Recognition of an alpha-ribazole phosphatase by a helical minibinder

A surface that mixes hydrocarbon with charge poses a double problem: a binder must cover the nonpolar side chains while leaving the charged ones either water or a partner. This site on alpha-ribazole phosphatase from an unclassified Methanothrix was such a surface, with leucine, valine and aromatic rings lying among acids and bases.

Target sequence: MAMRDIRDVMRERGISEEEIVSAAMQLYFPHPGVETREKAEEVFRREMDLALSDPNLALLIYAGVLLEAEGETCNLPNLSSSEYENDLTCLIADEVLGLAIAKYVGGYKGLFDYVRYDKAKPGILSRLGPFMDDVVAGLIGGVSANMYTRATDHAQRR

Starting binder, 89 residues: RRRFRKLFLLLIELIEAAASDDDDFGEFARQLKNLFRRLVALQARRERARDSDDDDDDDEDIDEEFNEIDDEFDDLLEEYYFYYIFYNQ

Predicted complex (target, then binder):
Amino acid sequence: MAMRDIRDVMRERGISEEEIVSAAMQLYFPHPGVETREKAEEVFRREMDLALSDPNLALLIYAGVLLEAEGETCNLPNLSSSEYENDLTCLIADEVLGLAIAKYVGGYKGLFDYVRYDKAKPGILSRLGPFMDDVVAGLIGGVSANMYTRATDHAQRR
Amino acid sequence: RRRFRKLFLLLIELIEAAASDDDDFGEFARQLKNLFRRLVALQARRERARDSDDDDDDDEDIDEEFNEIDDEFDDLLEEYYFYYIFYNQ
Repeated sequence: MAMRDIRDVMRERGISEEEIVSAAMQLYFPHPGVETREKAEEVFRREMDLALSDPNLALLIYAGVLLEAEGETCNLPNLSSSEYENDLTCLIADEVLGLAIAKYVGGYKGLFDYVRYDKAKPGILSRLGPFMDDVVAGLIGGVSANMYTRATDHAQRR
Repeated sequence: RRRFRKLFLLLIELIEAAASDDDDFGEFARQLKNLFRRLVALQARRERARDSDDDDDDDEDIDEEFNEIDDEFDDLLEEYYFYYIFYNQ
């Protein structure tokens, strides 16, 4: 079986890298090493490429993709189509997955940024379904934390 | 309601993360714990209001207090953002 790239999987679901980067940049904070949006995009893309090469992260993201696809076809266990379409008041598994992704990628700092992005939902995050908005926010949170760490080390070390 | 569950989850995760770091995050953790205690008390009040068949005034007051807790949570996030990002600086 040919190995699938998680970037292609997300793109097939209508989630482009450009949209992920754009959402991340709406809440990034200027800091030495990433003082401009252009530089921040450059560092963020590099850190995102590194993160997405990790099969564990790819599988965590893929779990969200599968859950959302099953939700769209009303196949989720213990959750009726009426609940999925009209009332998700009892669904919290998406947040658990998003938190796990953020902590895996960026640790403690990644969790902090995940909360920011999940509450504000900039860009594509406001348009994604219930699983993928948390998954992508988790990815952005974790990668953003790594971006700040990389930029800080560069600016202060010489 | 999903708003309550979500805020509970976020508070628990951030309290745990802040408590596992060091004393520099102790005040952040303390303030999060204060919000958590208020949310627990508000949840208990909501459960009593549902059981009593009392009036809609309790529902409006509960929603207003929830919004205050949520707003304070947002303020804490904004206050500690720079400290959190540059923790190892």

The binder met the target mainly through its first and third helices. Each mutant was made from the working design, the best found up to that point, and judged against it. All structures and outcomes came from comparing computed models, and none was measured. Every swap named below was in the binder.

1. D21S/F25Q replaced two loop residues that both rested on target Y108. With these swaps in place, predicted binding was about the same as for the starting binder, which remained the working design. Neither new residue kept a steady hold on the target, so the loop's contacts with Y108 probably contributed little.

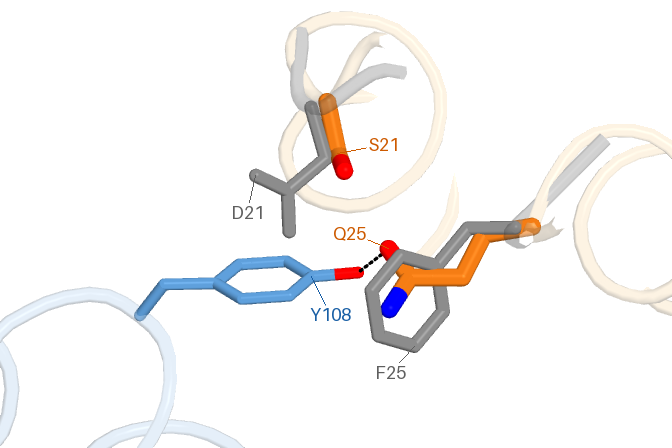
D21S/F25Q beside target Y108, with old side chains gray, new ones orange and target residues blue. Only one of the repeated predictions is pictured each time, with dashes for its possible hydrogen bonds; a bond that most other predictions lack is treated as absent in the text.

2. D74Y/I85M altered helix 3, where D74 formed a salt bridge with target K119 and I85 lay against target Y148. For this mutant the predicted affinity improved, and both swaps were kept. Y74 lay across target V115 and K119, while M85 reached target K109, D113 and A145 as well as Y148. A broad ring and a flexible, unbranched chain plausibly buried enough surface to repay the lost ion pair, though their shares could not be separated.

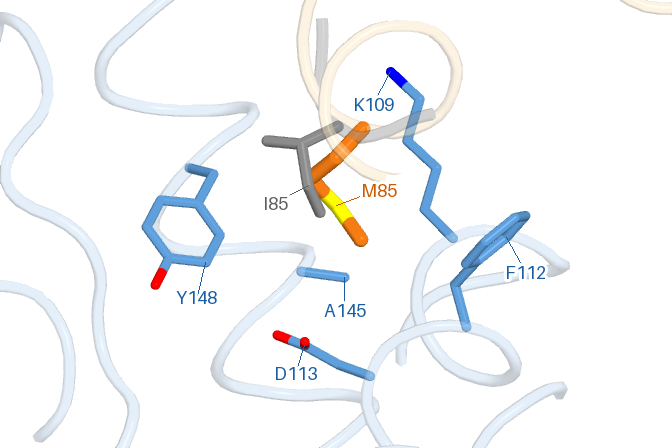
I85M among target K109, F112, D113, A145 and Y148.

3. E13D/Y74K shortened the helix 1 acid that paired with target K103 and replaced the ring lying on target V115 and K119. Modelled binding became far worse, and the pair was discarded. The mutant could not be placed reliably on the target, so its contacts offered no explanation. A lysine facing K119 may have been repelled, and aspartate may have weakened the helix.

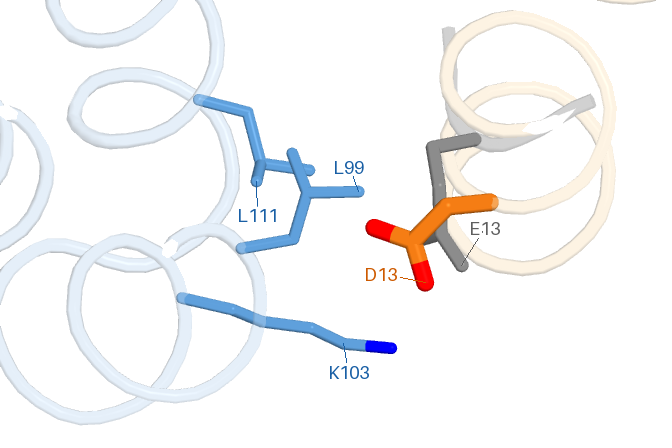
E13D near target L99, K103 and L111.

4. L9Q/F73W exchanged a helix 1 leucine seated against target E95 and L99, and a helix 3 ring that grazed target V115. With the pair in place, binding was predicted to be weaker, and the working design stood. W73 made fuller contact with V115, but Q9 had no steady partner, and salt bridges from binder R2 to target E95 and from binder K6 to target D118 disappeared. Loss of the leucine's nonpolar surface seemed the likelier cause.

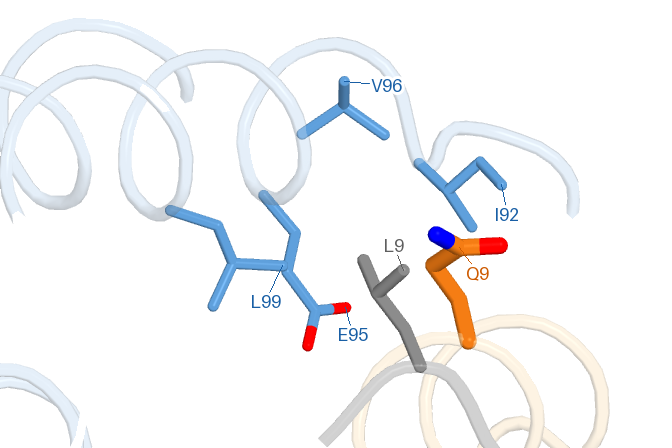
L9Q with target I92, E95, V96 and L99.

5. R2H/F82V removed a loop arginine that bound the target's T89 and L91 backbone and its acids D94 and E95, along with a helix 3 ring on target F29. The computed affinity held steady, and neither swap was adopted. H2 touched only T89, V82 still met F29, and binder Y81 gained a hydrogen bond to target R116. The arginine's polar network was apparently dispensable or offset by gains elsewhere.

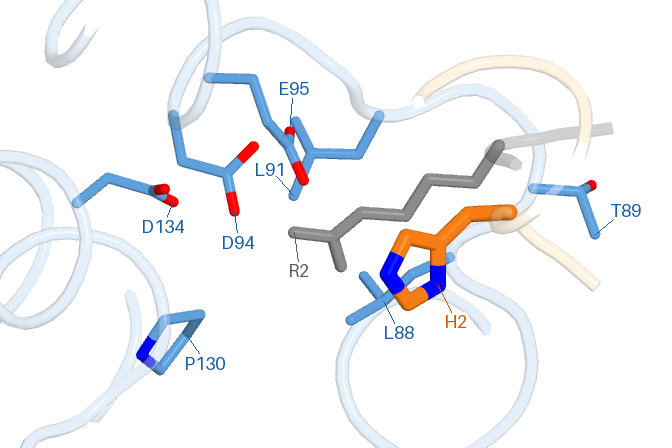
R2H with target L88, T89, L91, D94, E95, P130 and D134.

6. R2M/D23L replaced the same arginine and a loop aspartate with no steady target partner. The consequence was better predicted binding, and the mutant became the working design. M2 only brushed target T89 and L23 stayed uninvolved, but binder R3 now engaged target T89, the L91 backbone and E95. The neighboring arginine may have filled the vacated role more comfortably, although an indirect effect of L23 was not excluded.

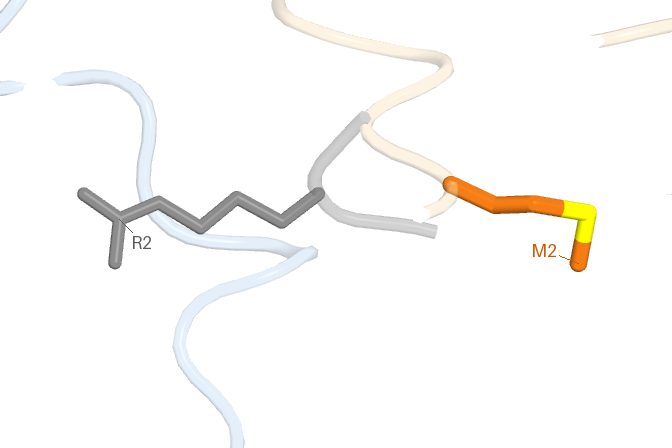
R2M, with the previous binder overlaid on the new pose and no target residue near enough to draw.

7. R5N/Y81A changed a helix 1 arginine hydrogen-bonded to the backbone of target C90, and a helix 3 tyrosine nestled among target F29, F112, D113 and R116, with a hydrogen bond to D113. With these swaps, predicted binding was far weaker, and they were dropped. N5 merely skimmed target I92, A81 retained only F112, and binder R3 lost its contacts. The space vacated by the tyrosine probably cost much, but the disturbance near the binder's N terminus could also have mattered.

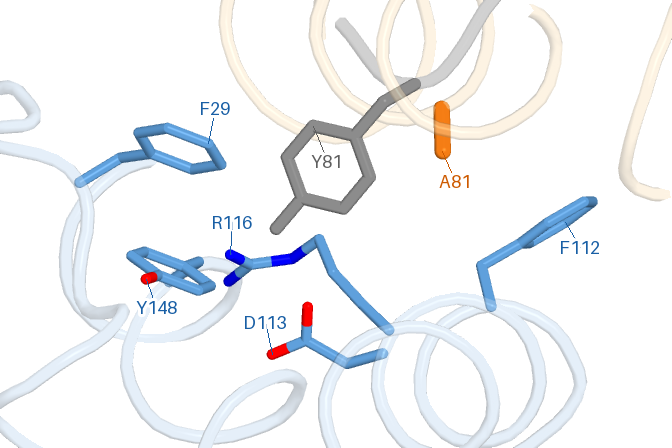
Y81A among target F29, F112, D113, R116 and Y148.

8. Y80Q/Y84E replaced two helix 3 tyrosines, of which Y80 had no steady contact and Y84 covered target Y108 and F112. The modelled affinity declined steeply, so both tyrosines stayed. Q80 scarcely reached F112, E84 only grazed target K109, and binder R3 again let go. Putting a carboxylate where a ring had covered two aromatic side chains was the likely penalty.

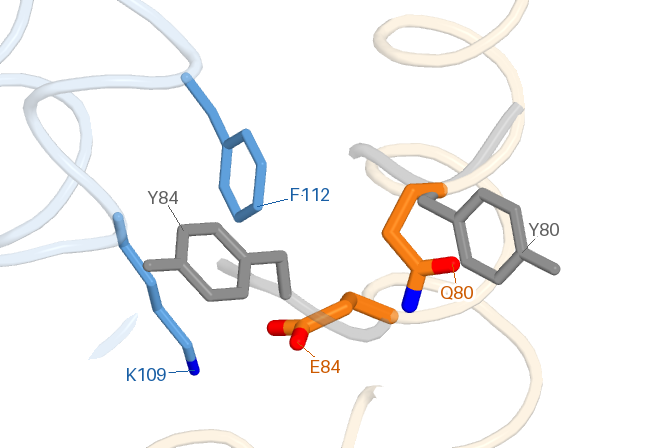
Y80Q/Y84E near target K109 and F112, with the previous binder overlaid on the new pose.

9. R3N/L14F/Y87E changed the loop arginine at target T89, L91 and E95, a helix 1 leucine on target L111 and F112, and a helix 3 tyrosine brushing target K109. Predicted binding improved, and all three swaps were carried forward. N3 hydrogen-bonded to the T89 backbone, F14 added target V115 to the leucine's partners, and E87 made no steady contact. The larger ring plausibly filled the nonpolar patch better, though it was not tested alone.

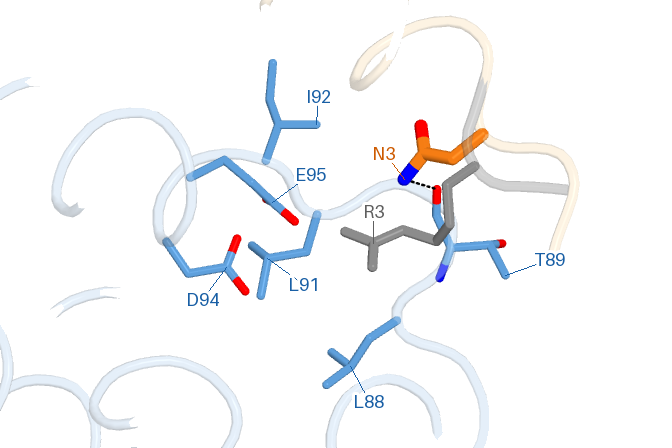
R3N with target L88, T89, L91, I92, D94 and E95.

10. E13V/L23G/Q89N replaced the acid paired with target K103, a loop leucine without a target partner, and the terminal glutamine that grazed target K109. With all three in place, binding was expected to be about the same, and the working design was unchanged. V13 leaned on target L99 and L111, while G23 and N89 held nothing steadily. Nonpolar contact may have made up for the salt bridge.

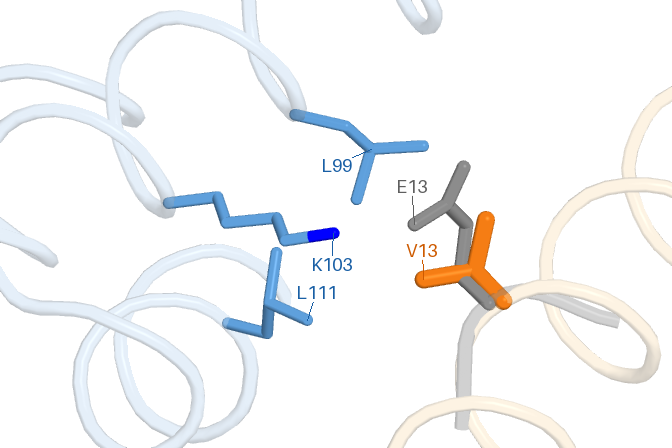
E13V beside target L99, K103 and L111.

11. F28L/D70E altered a helix 2 ring resting on target F112 and a helix 3 acid by then only lightly touching target K119. The predicted affinity held, and the mutant was set aside. L28 kept a marginal contact with F112, and E70 had no steady partner. Leucine apparently supplied enough bulk at this edge of the interface.

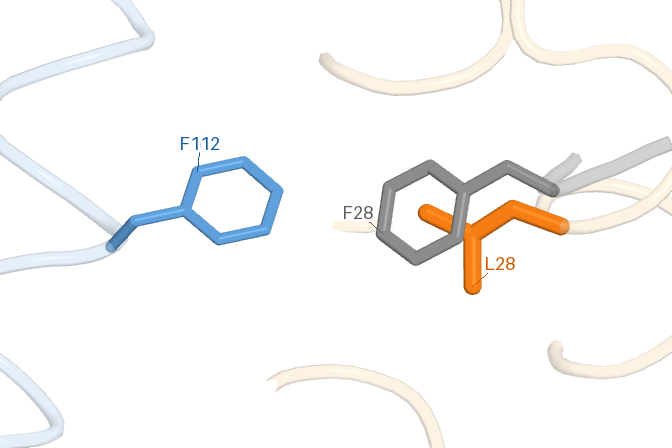
F28L next to target F112.

12. L9M/L10A/F14W remade the nonpolar face of helix 1, where L9 met target E95, V96 and L99, L10 met L99, and F14 covered target L111, F112 and V115. Computed binding worsened greatly, and none of the swaps was kept. W14 retained the same partners, but M9 shifted to target I92, A10 lost contact, and binder K6 lost its salt bridge to target D118. Uncovering L99 was a likely cause, and crowding by tryptophan was also possible.

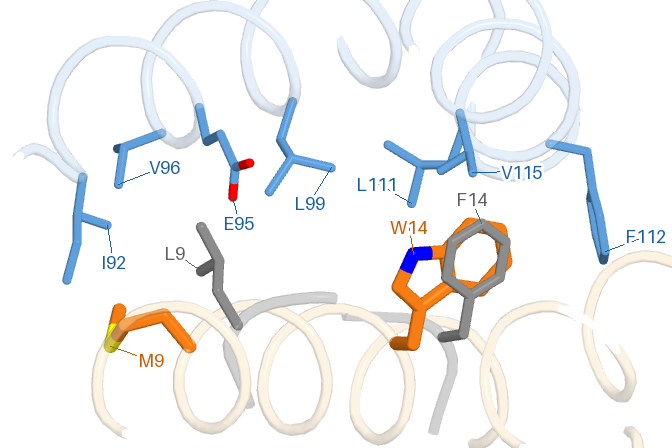
L9M/F14W with target I92, E95, V96, L99, L111, F112 and V115.

13. E13T/N34D replaced the partner of target K103 and a helix 2 residue with no steady target contact. With this pair, predicted binding roughly matched that of the working design, which was retained. T13 touched target L111, and D34 remained unengaged. As with valine, the salt bridge appeared replaceable, suggesting that its loss alone would not explain the third mutant.

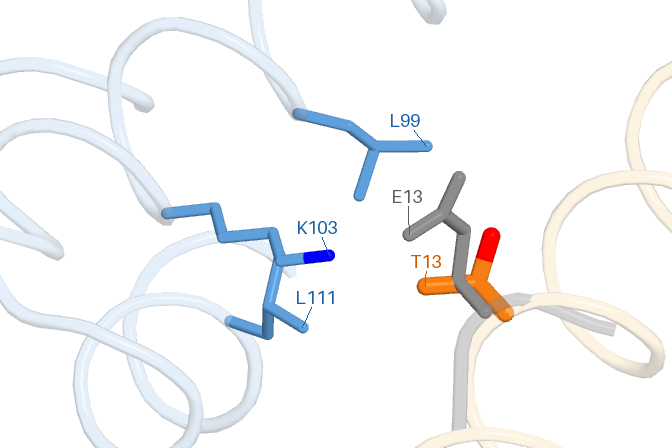
E13T beside target L99, K103 and L111.

14. F28I/Q89R exchanged the ring on target F112 and the terminal residue brushing target K109. The modelled affinity declined, and the swaps were rejected. Neither new side chain held a steady contact. Isoleucine, branching nearer the backbone than leucine, may have been less suited to reaching F112, though the added positive charge could also have hurt.

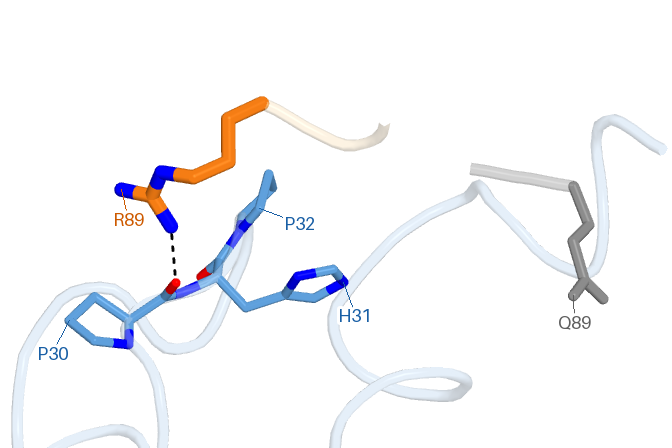
Q89R near target P30, H31 and P32, with the previous binder overlaid on the new pose.

15. D53G/D55S removed two charges from an acidic loop, neither in steady contact with the target. Predicted binding was essentially unaffected, and the aspartates were retained. Glycine and serine found no partners either, as suited a loop away from the site.

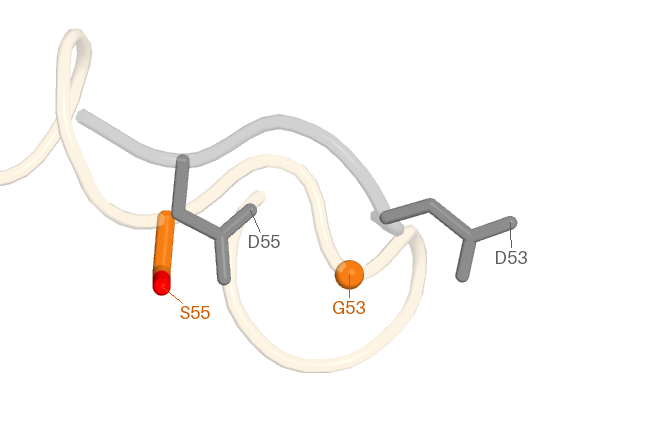
D53G/D55S, with the previous binder overlaid on the new pose and no target residue near enough to draw.

16. K6G/L10R changed a helix 1 lysine that bridged target E95 and D118, and the leucine lying on target L99. With both swaps, binding was computed to be weaker, and the working design stood. R10 formed its own salt bridge with E95, while G6 only skimmed target I92 and E95. The relocated charge probably could not replace the contacts with D118 and L99, and glycine may have loosened the helix.

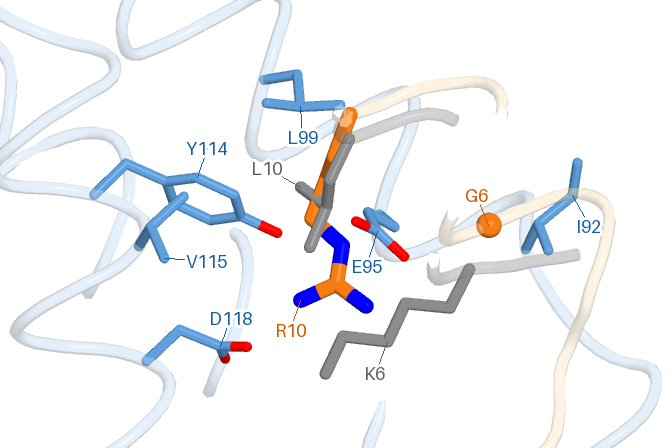
K6G/L10R with target I92, E95, L99, Y114, V115 and D118.

17. A17I/F82D replaced a helix 1 alanine against target Y108 and the helix 3 ring on target F29. The predicted affinity improved, and both swaps were kept. I17 spanned target Y108, L111 and F112, whereas D82 had no steady contact; binder D70 also regained its salt bridge with target K119. Fuller coverage of the nonpolar patch was the most plausible gain, although isoleucine was not tested separately.

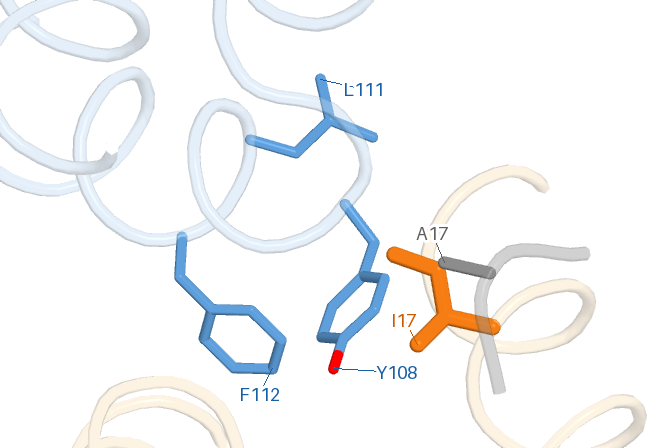
A17I among target Y108, L111 and F112.

18. S20D/R50E introduced acids in helices 1 and 2, at positions without steady target partners. Modelled binding held, and the swaps were not adopted. Neither acid engaged the target, which probably explained the indifference to their charge.

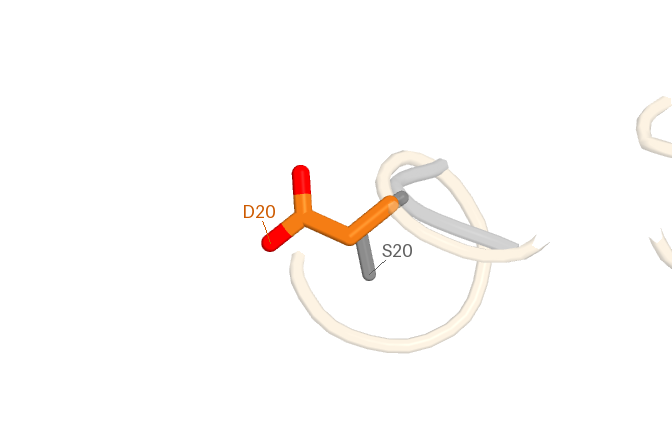
S20D, with no target residue near enough to draw.

The best design was the seventeenth mutant, which carried R2M/R3N/L14F/A17I/D23L/D74Y/F82D/I85M/Y87E. It was predicted to bind far better than the starting binder, and its interface was modelled with confidence.

Final binder: RMNFRKLFLLLIEFIEIAASDDLDFGEFARQLKNLFRRLVALQARRERARDSDDDDDDDEDIDEEFNEIDDEFYDLLEEYYDYYMFENQ

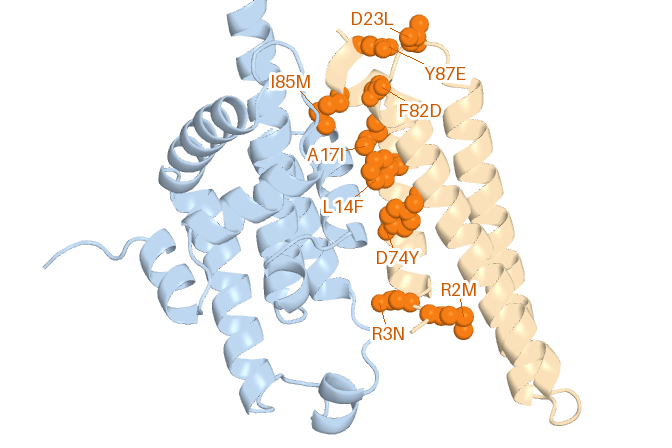
The final complex, with the target pale blue, the binder pale orange and side chains that differ from the start as orange spheres.

The predictions favored broad nonpolar coverage of target L99, Y108, L111, F112 and V115. On binder helix 1, that meant leucines at 9 and 10, phenylalanine at 14 and isoleucine at 17, supported from helix 2 by phenylalanine or leucine at 28. On helix 3, it meant tyrosines at 74, 81 and 84 alongside L77, with a flexible methionine at 85 reaching toward target A145 and Y148. Polar groups suited the rim, where binder N3 bonded to the backbone of the target loop around T89 and binder K6 paired with target E95 and D118.

Binder position 13 accepted glutamate, valine or threonine, position 82 needed no ring, and the charge changes tried at 20, 34, 50, 53 and 55 made little difference. The predictions disfavored mutants that cut back L10 or Y81 to alanine, put polar or charged groups at 9, 10 or 84, replaced K6 with glycine, or combined aspartate at 13 with lysine at 74. Because the swaps came in groups, these preferences remained inferences, but together they favored keeping the nonpolar center covered over preserving every salt bridge around it.